Recognition of a helix and loop on a Flavobacterium Dps protein

A phenylalanine stood out at this site, just past a loop of small, mostly polar residues and next to a methionine. The target was the DNA starvation/stationary phase protection protein (Dps) of Flavobacterium sp., and the binder a helical miniprotein of 92 residues. All structures and outcomes here were model predictions, untested by experiment.

Target sequence: MEAKIGLPKKDLTKSIDDLTVLLANEMILYVKTRKFHWNISGNSFMELHKLFEQHYNSLAKTADEVAERISALGGNAIGSMKNFLKHGEIEENTKDSNTQKQMLDELLEDHQKTMVQIRKAIDEIGDKSNDVVTEDFLTGILKMHENISWQLRKYTN

Starting binder: MLSSSEFSGLSDEELEERIEEVFEELDELAESIEDPEFKKELEEMIASARKLAKQSDDKAEFLEELEYAKYHYQREKRQNERREAARRRKSQ

Structure prediction before any mutation:
Amino acid sequence: MEAKIGLPKKDLTKSIDDLTVLLANEMILYVKTRKFHWNISGNSFMELHKLFEQHYNSLAKTADEVAERISALGGNAIGSMKNFLKHGEIEENTKDSNTQKQMLDELLEDHQKTMVQIRKAIDEIGDKSNDVVTEDFLTGILKMHENISWQLRKYTN
Amino acid sequence: MLSSSEFSGLSDEELEERIEEVFEELDELAESIEDPEFKKELEEMIASARKLAKQSDDKAEFLEELEYAKYHYQREKRQNERREAARRRKSQ
Repeated sequence: MEAKIGLPKKDLTKSIDDLTVLLANEMILYVKTRKFHWNISGNSFMELHKLFEQHYNSLAKTADEVAERISALGGNAIGSMKNFLKHGEIEENTKDSNTQKQMLDELLEDHQKTMVQIRKAIDEIGDKSNDVVTEDFLTGILKMHENISWQLRKYTN
Repeated sequence: MLSSSEFSGLSDEELEERIEEVFEELDELAESIEDPEFKKELEEMIASARKLAKQSDDKAEFLEELEYAKYHYQREKRQNERREAARRRKSQ
């Protein structure tokens, strides 16, 4: 149960809770990006079809790393679509039709929400916890989302 | 990335020939579209893709993506035609 890695239970619990929200967001965003890869239309089709594939591969890798970090802290990673939707802050996309602009706008909004959650977790861990390894881990993921957002913005307006 | 190019066994000349054939097929598809907004979208995609073709380092990968684009827009045309047919029935 407890990881016994030099952290009090409150620090382990806080980190596991934050990482669980992140795992859910990463998985919802992964499925959405995959859906948009399948359904993209528009003048940038050739570029965005490939870019969305690169993005969902990065999100899948990140989701795996987040789940493994949860386990390393003594937690259990969630792994059902119901639980991703329950814990996540990002909403799934259920629309039958999305334009190129709608896809880009929604992805940018979702990456922003995810980055806000990551920044909040980093701040809280830095202020109230000794889990410096999770803080550093989250910083790497934050950088990935900033880069993805920068790439997506190239195709807006 | 799970990309394995179906066209990696073709010469550069064969790849370029097939790429131009797919562009011609896309041009014909665009000519067949009645909806002017959809037609314009496809024409803009074709123009952008032709520009990318000149810059592509991997012709087999580009051809694979271009073939997929053709399939995607053929499917979109059929779907748009079904939507238009349904609209005309409702307006009767």

The binder's second and third helices faced the target's loop, Ile40 to Ser44, and the flanking helical residues, including Phe45 and Met46. Each trial mutated the best binder so far, called the reference, and was compared with it.

The first trial was E41K+F62I. Binder Glu41 lay against target Gly42 and hydrogen-bonded to its backbone, while binder Phe62 rested on target Met46. Adding these mutations was predicted to make binding much weaker. No reliable docking emerged. The charge reversal or the loss of the aromatic ring could have been responsible.

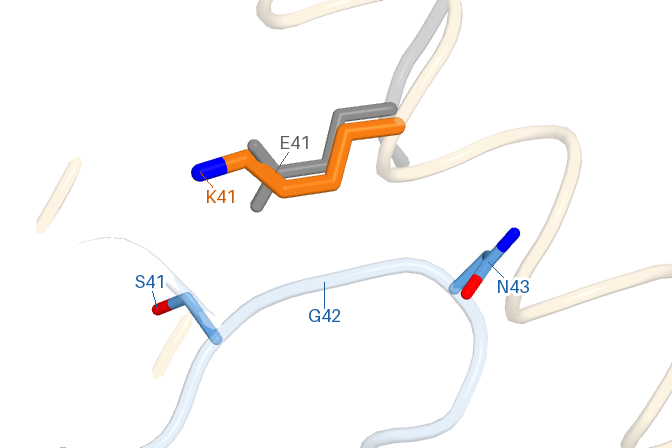
E41K overlaid on the reference pose near target Ser41, Gly42 and Asn43, with the old side chain gray, the new one orange and target residues blue. Throughout, dashed lines are the polar contacts of just the one model drawn; a bond that most other predictions lack is treated as absent in the text.

E41K+M45T paired the same change beside target Gly42 with replacement of binder Met45, which leaned on target Asn43. The computed consequence for complex formation was a large loss. The binder's placement became uncertain. Lysine at 41, common to both trials, was a suspect, although threonine also lacks methionine's reach.

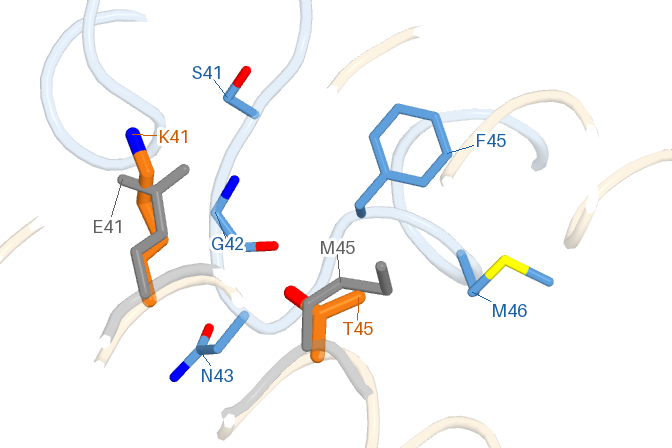
M45T and E41K overlaid on the reference pose, with target Gly42, Asn43, Phe45 and Met46.

In M1N+E65I, binder Met1 had no lasting contact with the target. Binder Glu65 touched target Met46 and hydrogen-bonded to His49, but also sat near the target's negatively charged Glu53. With this variant adopted, the modelled binder bound far more tightly, and it became the reference. Asn1 stayed free, while Ile65 packed against target Met46 and His49. Binder Met45 now met target Gly42 and Phe45, and binder Ser48 bonded to the backbone of target Asn43. Removing a repulsion and covering a nonpolar patch probably outweighed the lost hydrogen bond, though E65I was not tried alone.

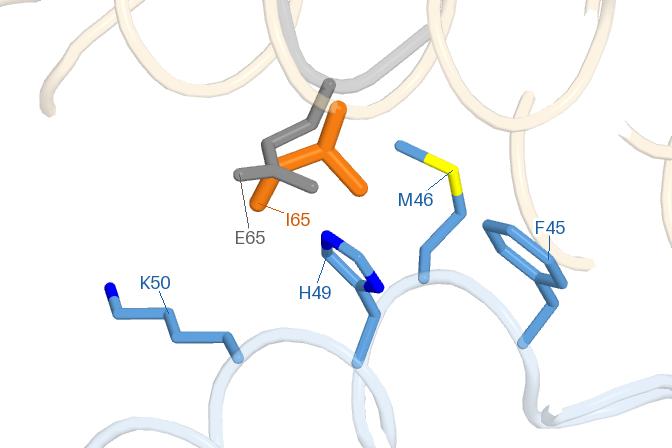
E65I among target Phe45, Met46, His49 and Lys50.

L66R+H72E came next. Binder Leu66 contacted target Met46; binder His72 lay against target Asn39 and Phe45 and hydrogen-bonded to Ser41 and the Ile40 backbone. The mutant was expected to grip the target far more loosely than the reference. It had no dependable bound position. Arginine plausibly brought a charge into a nonpolar contact, and glutamate cannot donate hydrogen bonds as histidine can.

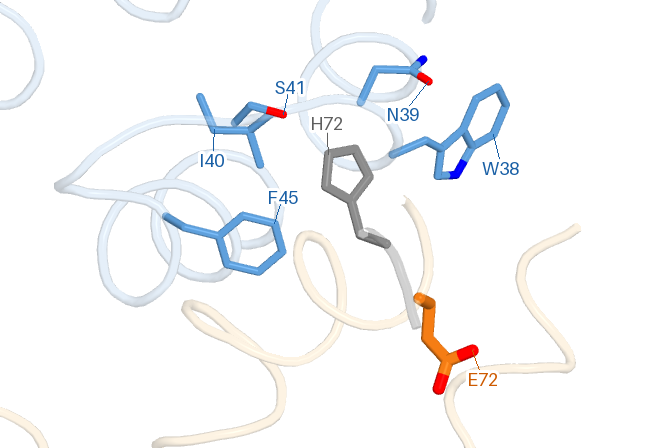
H72E overlaid on the reference pose beside target Asn39, Ile40, Ser41 and Phe45.

E44W+A49T altered binder Glu44, which grazed target Asn43, and binder Ala49, which sat against target Met46. In the model, this mutant looked like a long step backward. Its new contacts could not be established. Both positions may have lacked room, whether for an indole ring or for a branched side chain in place of a methyl group.

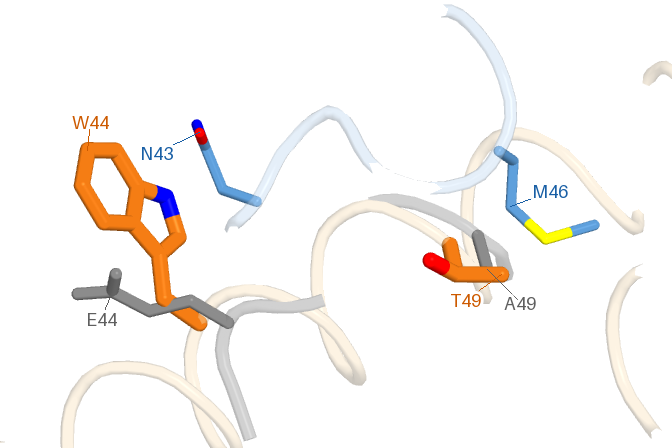
A49T and E44W with target Asn43 and Met46.

S48N+A69G changed binder Ser48, hydrogen-bonded to the backbone of target Asn43, and binder Ala69, which touched target Phe45. Adding the pair was predicted to tighten binding, and both were carried forward. Asn48 kept the backbone bond and added one to target Glu47. Gly69 only brushed target Phe45, which gained contact with binder Ile65 and lost it with binder His72. The longer amide probably helped by bridging loop and helix, but glycine may also have let the ring settle differently.

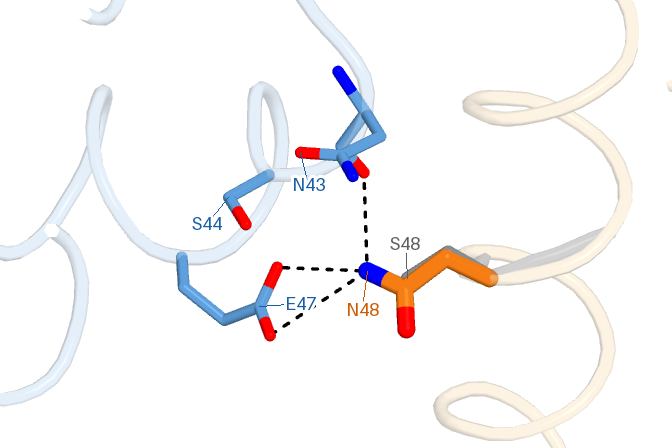
S48N with target Asn43, Ser44 and Glu47.

The following trial was I65F+Y73R. Binder Ile65 by now touched target Phe45, Met46 and His49, while binder Tyr73 lay on target Ser41 and bonded to the Gly42 backbone. For complex formation, the calculated result was a heavy loss. No convincing arrangement was found. Phenylalanine may have been too bulky for the space isoleucine filled, or arginine a poor substitute for tyrosine's ring and hydroxyl.

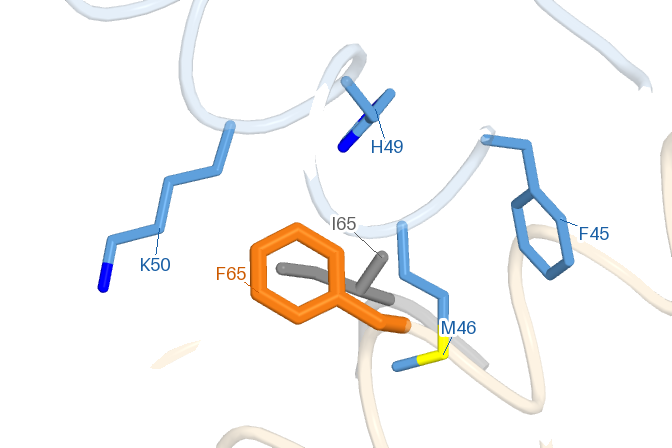
I65F beside target Phe45, Met46, His49 and Lys50.

E41N+E44A+E76L+R78A replaced four charged binder residues. Glu41 now simply rested on target Gly42, Glu44 and Glu76 skimmed target Asn43 and Ser41 respectively, and Arg78 had no steady partner. With these changes the binder was predicted to bind more tightly, and it became the reference. Asn41 hydrogen-bonded to the backbone of target Gly42 and Ala44 packed against target Asn43; Leu76 remained marginal and Ala78 free. Binder His72 exchanged its bond to target Ser41 for one to the Asn39 backbone. Compact, neutral side chains seemed to suit this uncharged loop, although no single mutation could be credited.

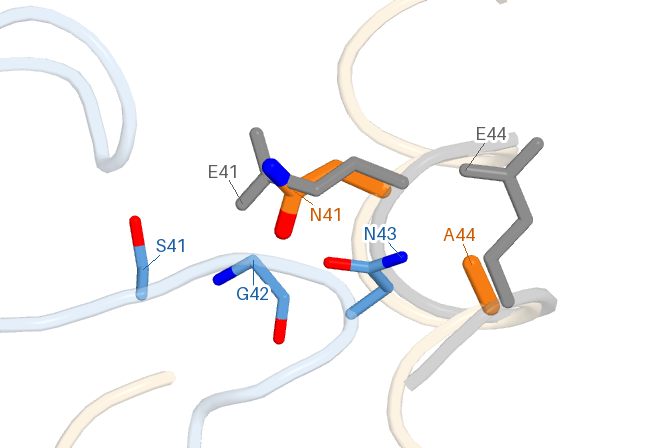
E41N and E44A along target Ser41, Gly42 and Asn43.

L52D+Y68Q+H72Y+Y73L ranged across the interface. Binder Leu52 touched target Met46 and Glu47, and binder Tyr68 packed against target Trp38, Phe45 and His49 while bonding to the Trp38 backbone. Binder His72 and Tyr73 held the target's backbone at Asn39, Ile40 and Gly42. The variant's predicted grip was much looser than that of the reference. The model could not place it with confidence. Aspartate near target Glu47 was a likely liability, as was disturbing so many backbone bonds together.

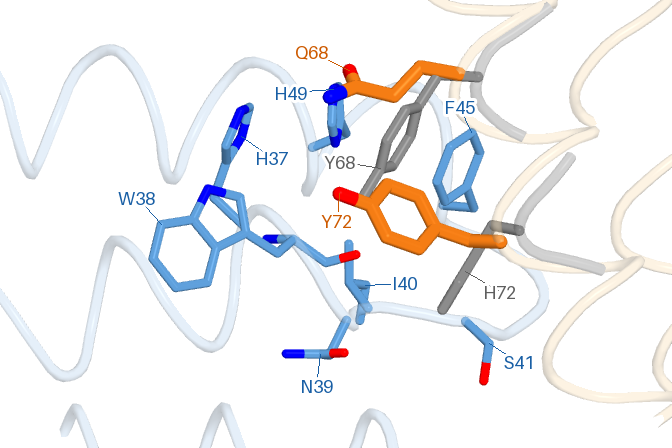
H72Y and Y68Q overlaid on the reference pose, with target Trp38, Asn39, Ile40, Phe45 and His49.

M45T+N48S+F62Y+Y68D involved binder Met45, on target Gly42 and Phe45; binder Asn48, bonded to target Asn43 and Glu47; binder Phe62, on target Met46; and binder Tyr68, beside target Trp38. Computationally, the mutant looked like a major setback. Its binding geometry was unresolved. Serine at 48 had been compatible with docking earlier, so the shortened side chains at 45 and 68, or the added hydroxyl at 62, were likelier causes.

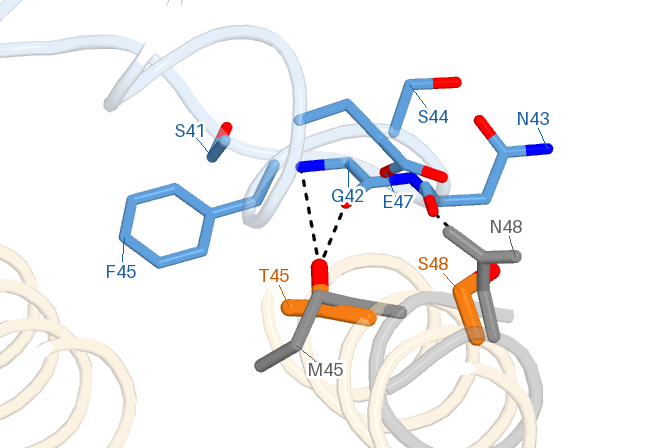
M45T and N48S near target Gly42, Asn43, Phe45 and Glu47.

A49G+Y73L removed the methyl group of binder Ala49 from target Met46, and the ring of binder Tyr73 from target Ser41 and Gly42. Adding these mutations was expected to weaken binding greatly. No trustworthy complex resulted. Leucine cannot make tyrosine's side-chain hydrogen bond, and glycine may have left a gap or loosened the helix.

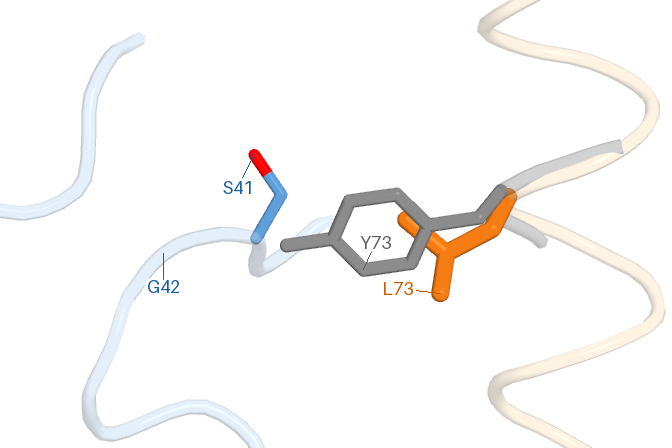
Y73L overlaid on the reference pose beside target Ser41 and Gly42.

E16L+K59L concerned binder Glu16 and Lys59, in the first and third helices, neither in steady contact with the target. The predicted effect on complex formation was negligible, and the reference was kept. Neither leucine engaged the target, which presumably left the added nonpolar surface with nothing to contribute.

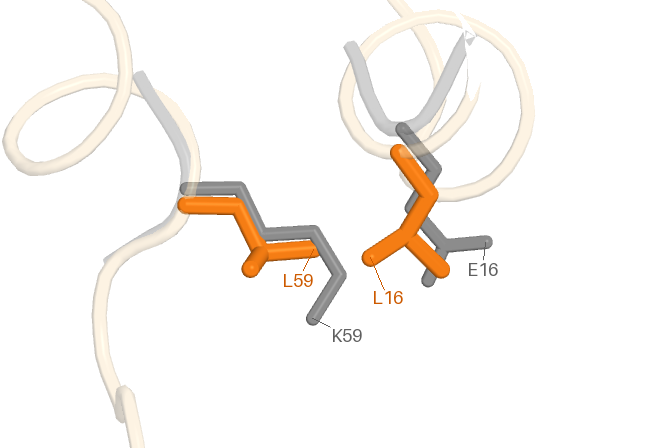
E16L and K59L, with no target residue near enough to draw.

S5A+K59L combined that Lys59 mutation with one at binder Ser5, a loop residue also lacking a regular target partner. In the calculation, the variant bound about as before, and it was not retained. Ala5 and Leu59 likewise stayed clear of the interface.

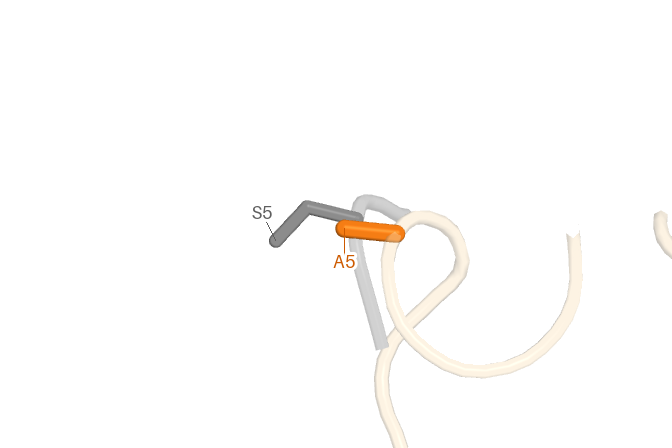
S5A, with no target residue within drawing range.

N1S+S5A changed binder Asn1 and Ser5, both without persistent target contacts. The mutant was expected to grip about as tightly as the reference, which stayed in place. The new residues found no partners either. This indifference at position 1 supported the inference that E65I had driven the earlier gain.

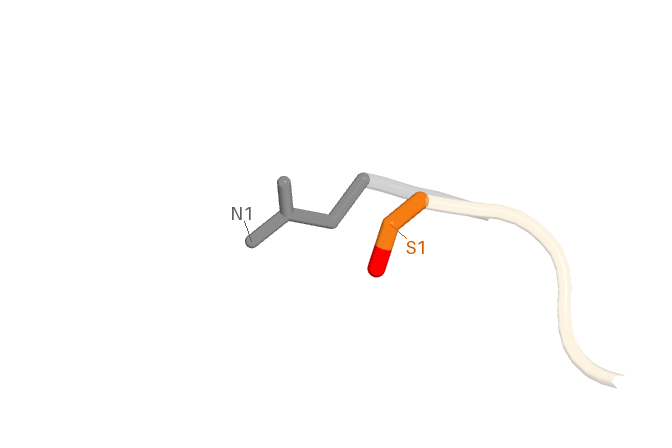
N1S, with no target residue close enough to show.

M45I+N48D+E61Y+Y68H revisited binder Met45, on target Gly42 and Phe45; binder Asn48, bonded to target Asn43 and Glu47; and binder Tyr68, against target Trp38, Phe45 and His49. It also replaced binder Glu61, which formed a salt bridge with target Lys50. By prediction, this mutant looked like a severe step back. No settled orientation appeared. Aspartate would face the like charge of target Glu47, and tyrosine could not preserve the salt bridge, but the causes could not be separated.

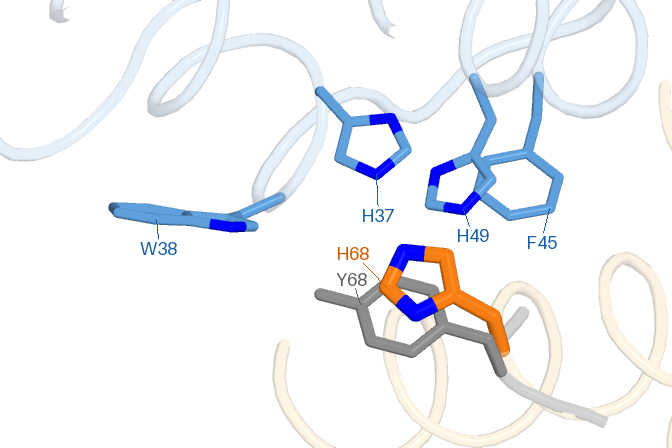
Y68H overlaid on the reference pose near target His37, Trp38, Phe45 and His49.

M45F+Y68P again replaced binder Met45, which spanned target Gly42 and Phe45, and binder Tyr68, with its ring packing and bond to the target's Trp38 backbone. Adding the pair was predicted to make binding far weaker. The binder's new Phe45 touched target Phe45 and Met46 but not Gly42, and Pro68 made no sustained contact. Binder Asn48 gained packing with target Asn43, while binder Glu61 and Ile65 lost packing with target Lys50 and Phe45 respectively. Proline probably both removed an anchor and distorted the third helix, though the ring at 45 may have contributed.

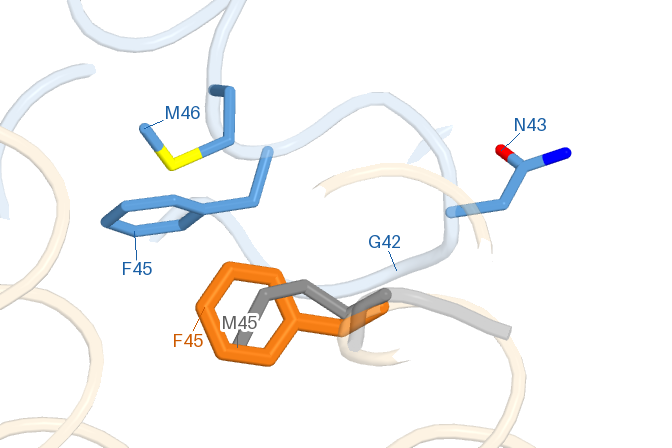
M45F with target Gly42, Asn43, Phe45 and Met46.

The best design overall carried M1N+E41N+E44A+S48N+E65I+A69G+E76L+R78A. It was predicted to bind far better than the starting binder, with a confidently modelled interface.

Final binder: NLSSSEFSGLSDEELEERIEEVFEELDELAESIEDPEFKKNLEAMIANARKLAKQSDDKAEFLEILEYGKYHYQRLKAQNERREAARRRKSQ

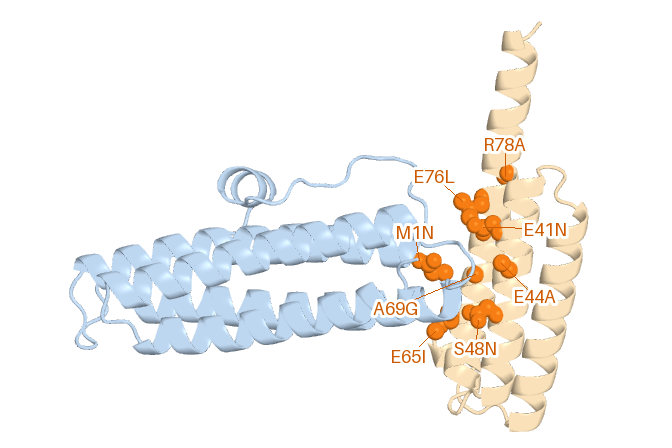
The final complex, with the target pale blue, the binder pale orange and side chains that differ from the start as orange spheres.

The predictions favored a nonpolar cover over target Phe45 and Met46, supplied by binder Met45, Ala49, Leu52, Phe62, Ile65 and Leu66, with a small residue at 69. At binder position 65, they preferred a medium-sized aliphatic residue to an acid near target Glu53. Around this core they favored neutral hydrogen-bonding groups aimed at the target's backbone: binder Tyr68 to Trp38, His72 to Asn39 and Ile40, Asn41 and Tyr73 to Gly42, and Asn48 to Asn43, with a further bond to the Glu47 side chain. Binder Ala44 fitted against the loop, and binder Glu61 paired with target Lys50.

Predicted losses accompanied new charges at binder positions 41, 48, 52, 66 and 72, added bulk at 44, 49 or 65, and every replacement tried for binder Met45, Phe62, Tyr68 or Tyr73. Because mutations came in groups, these warnings applied most securely to the combinations tried. The changes tried at binder positions 1, 5, 16 and 59, away from the target, made little computed difference.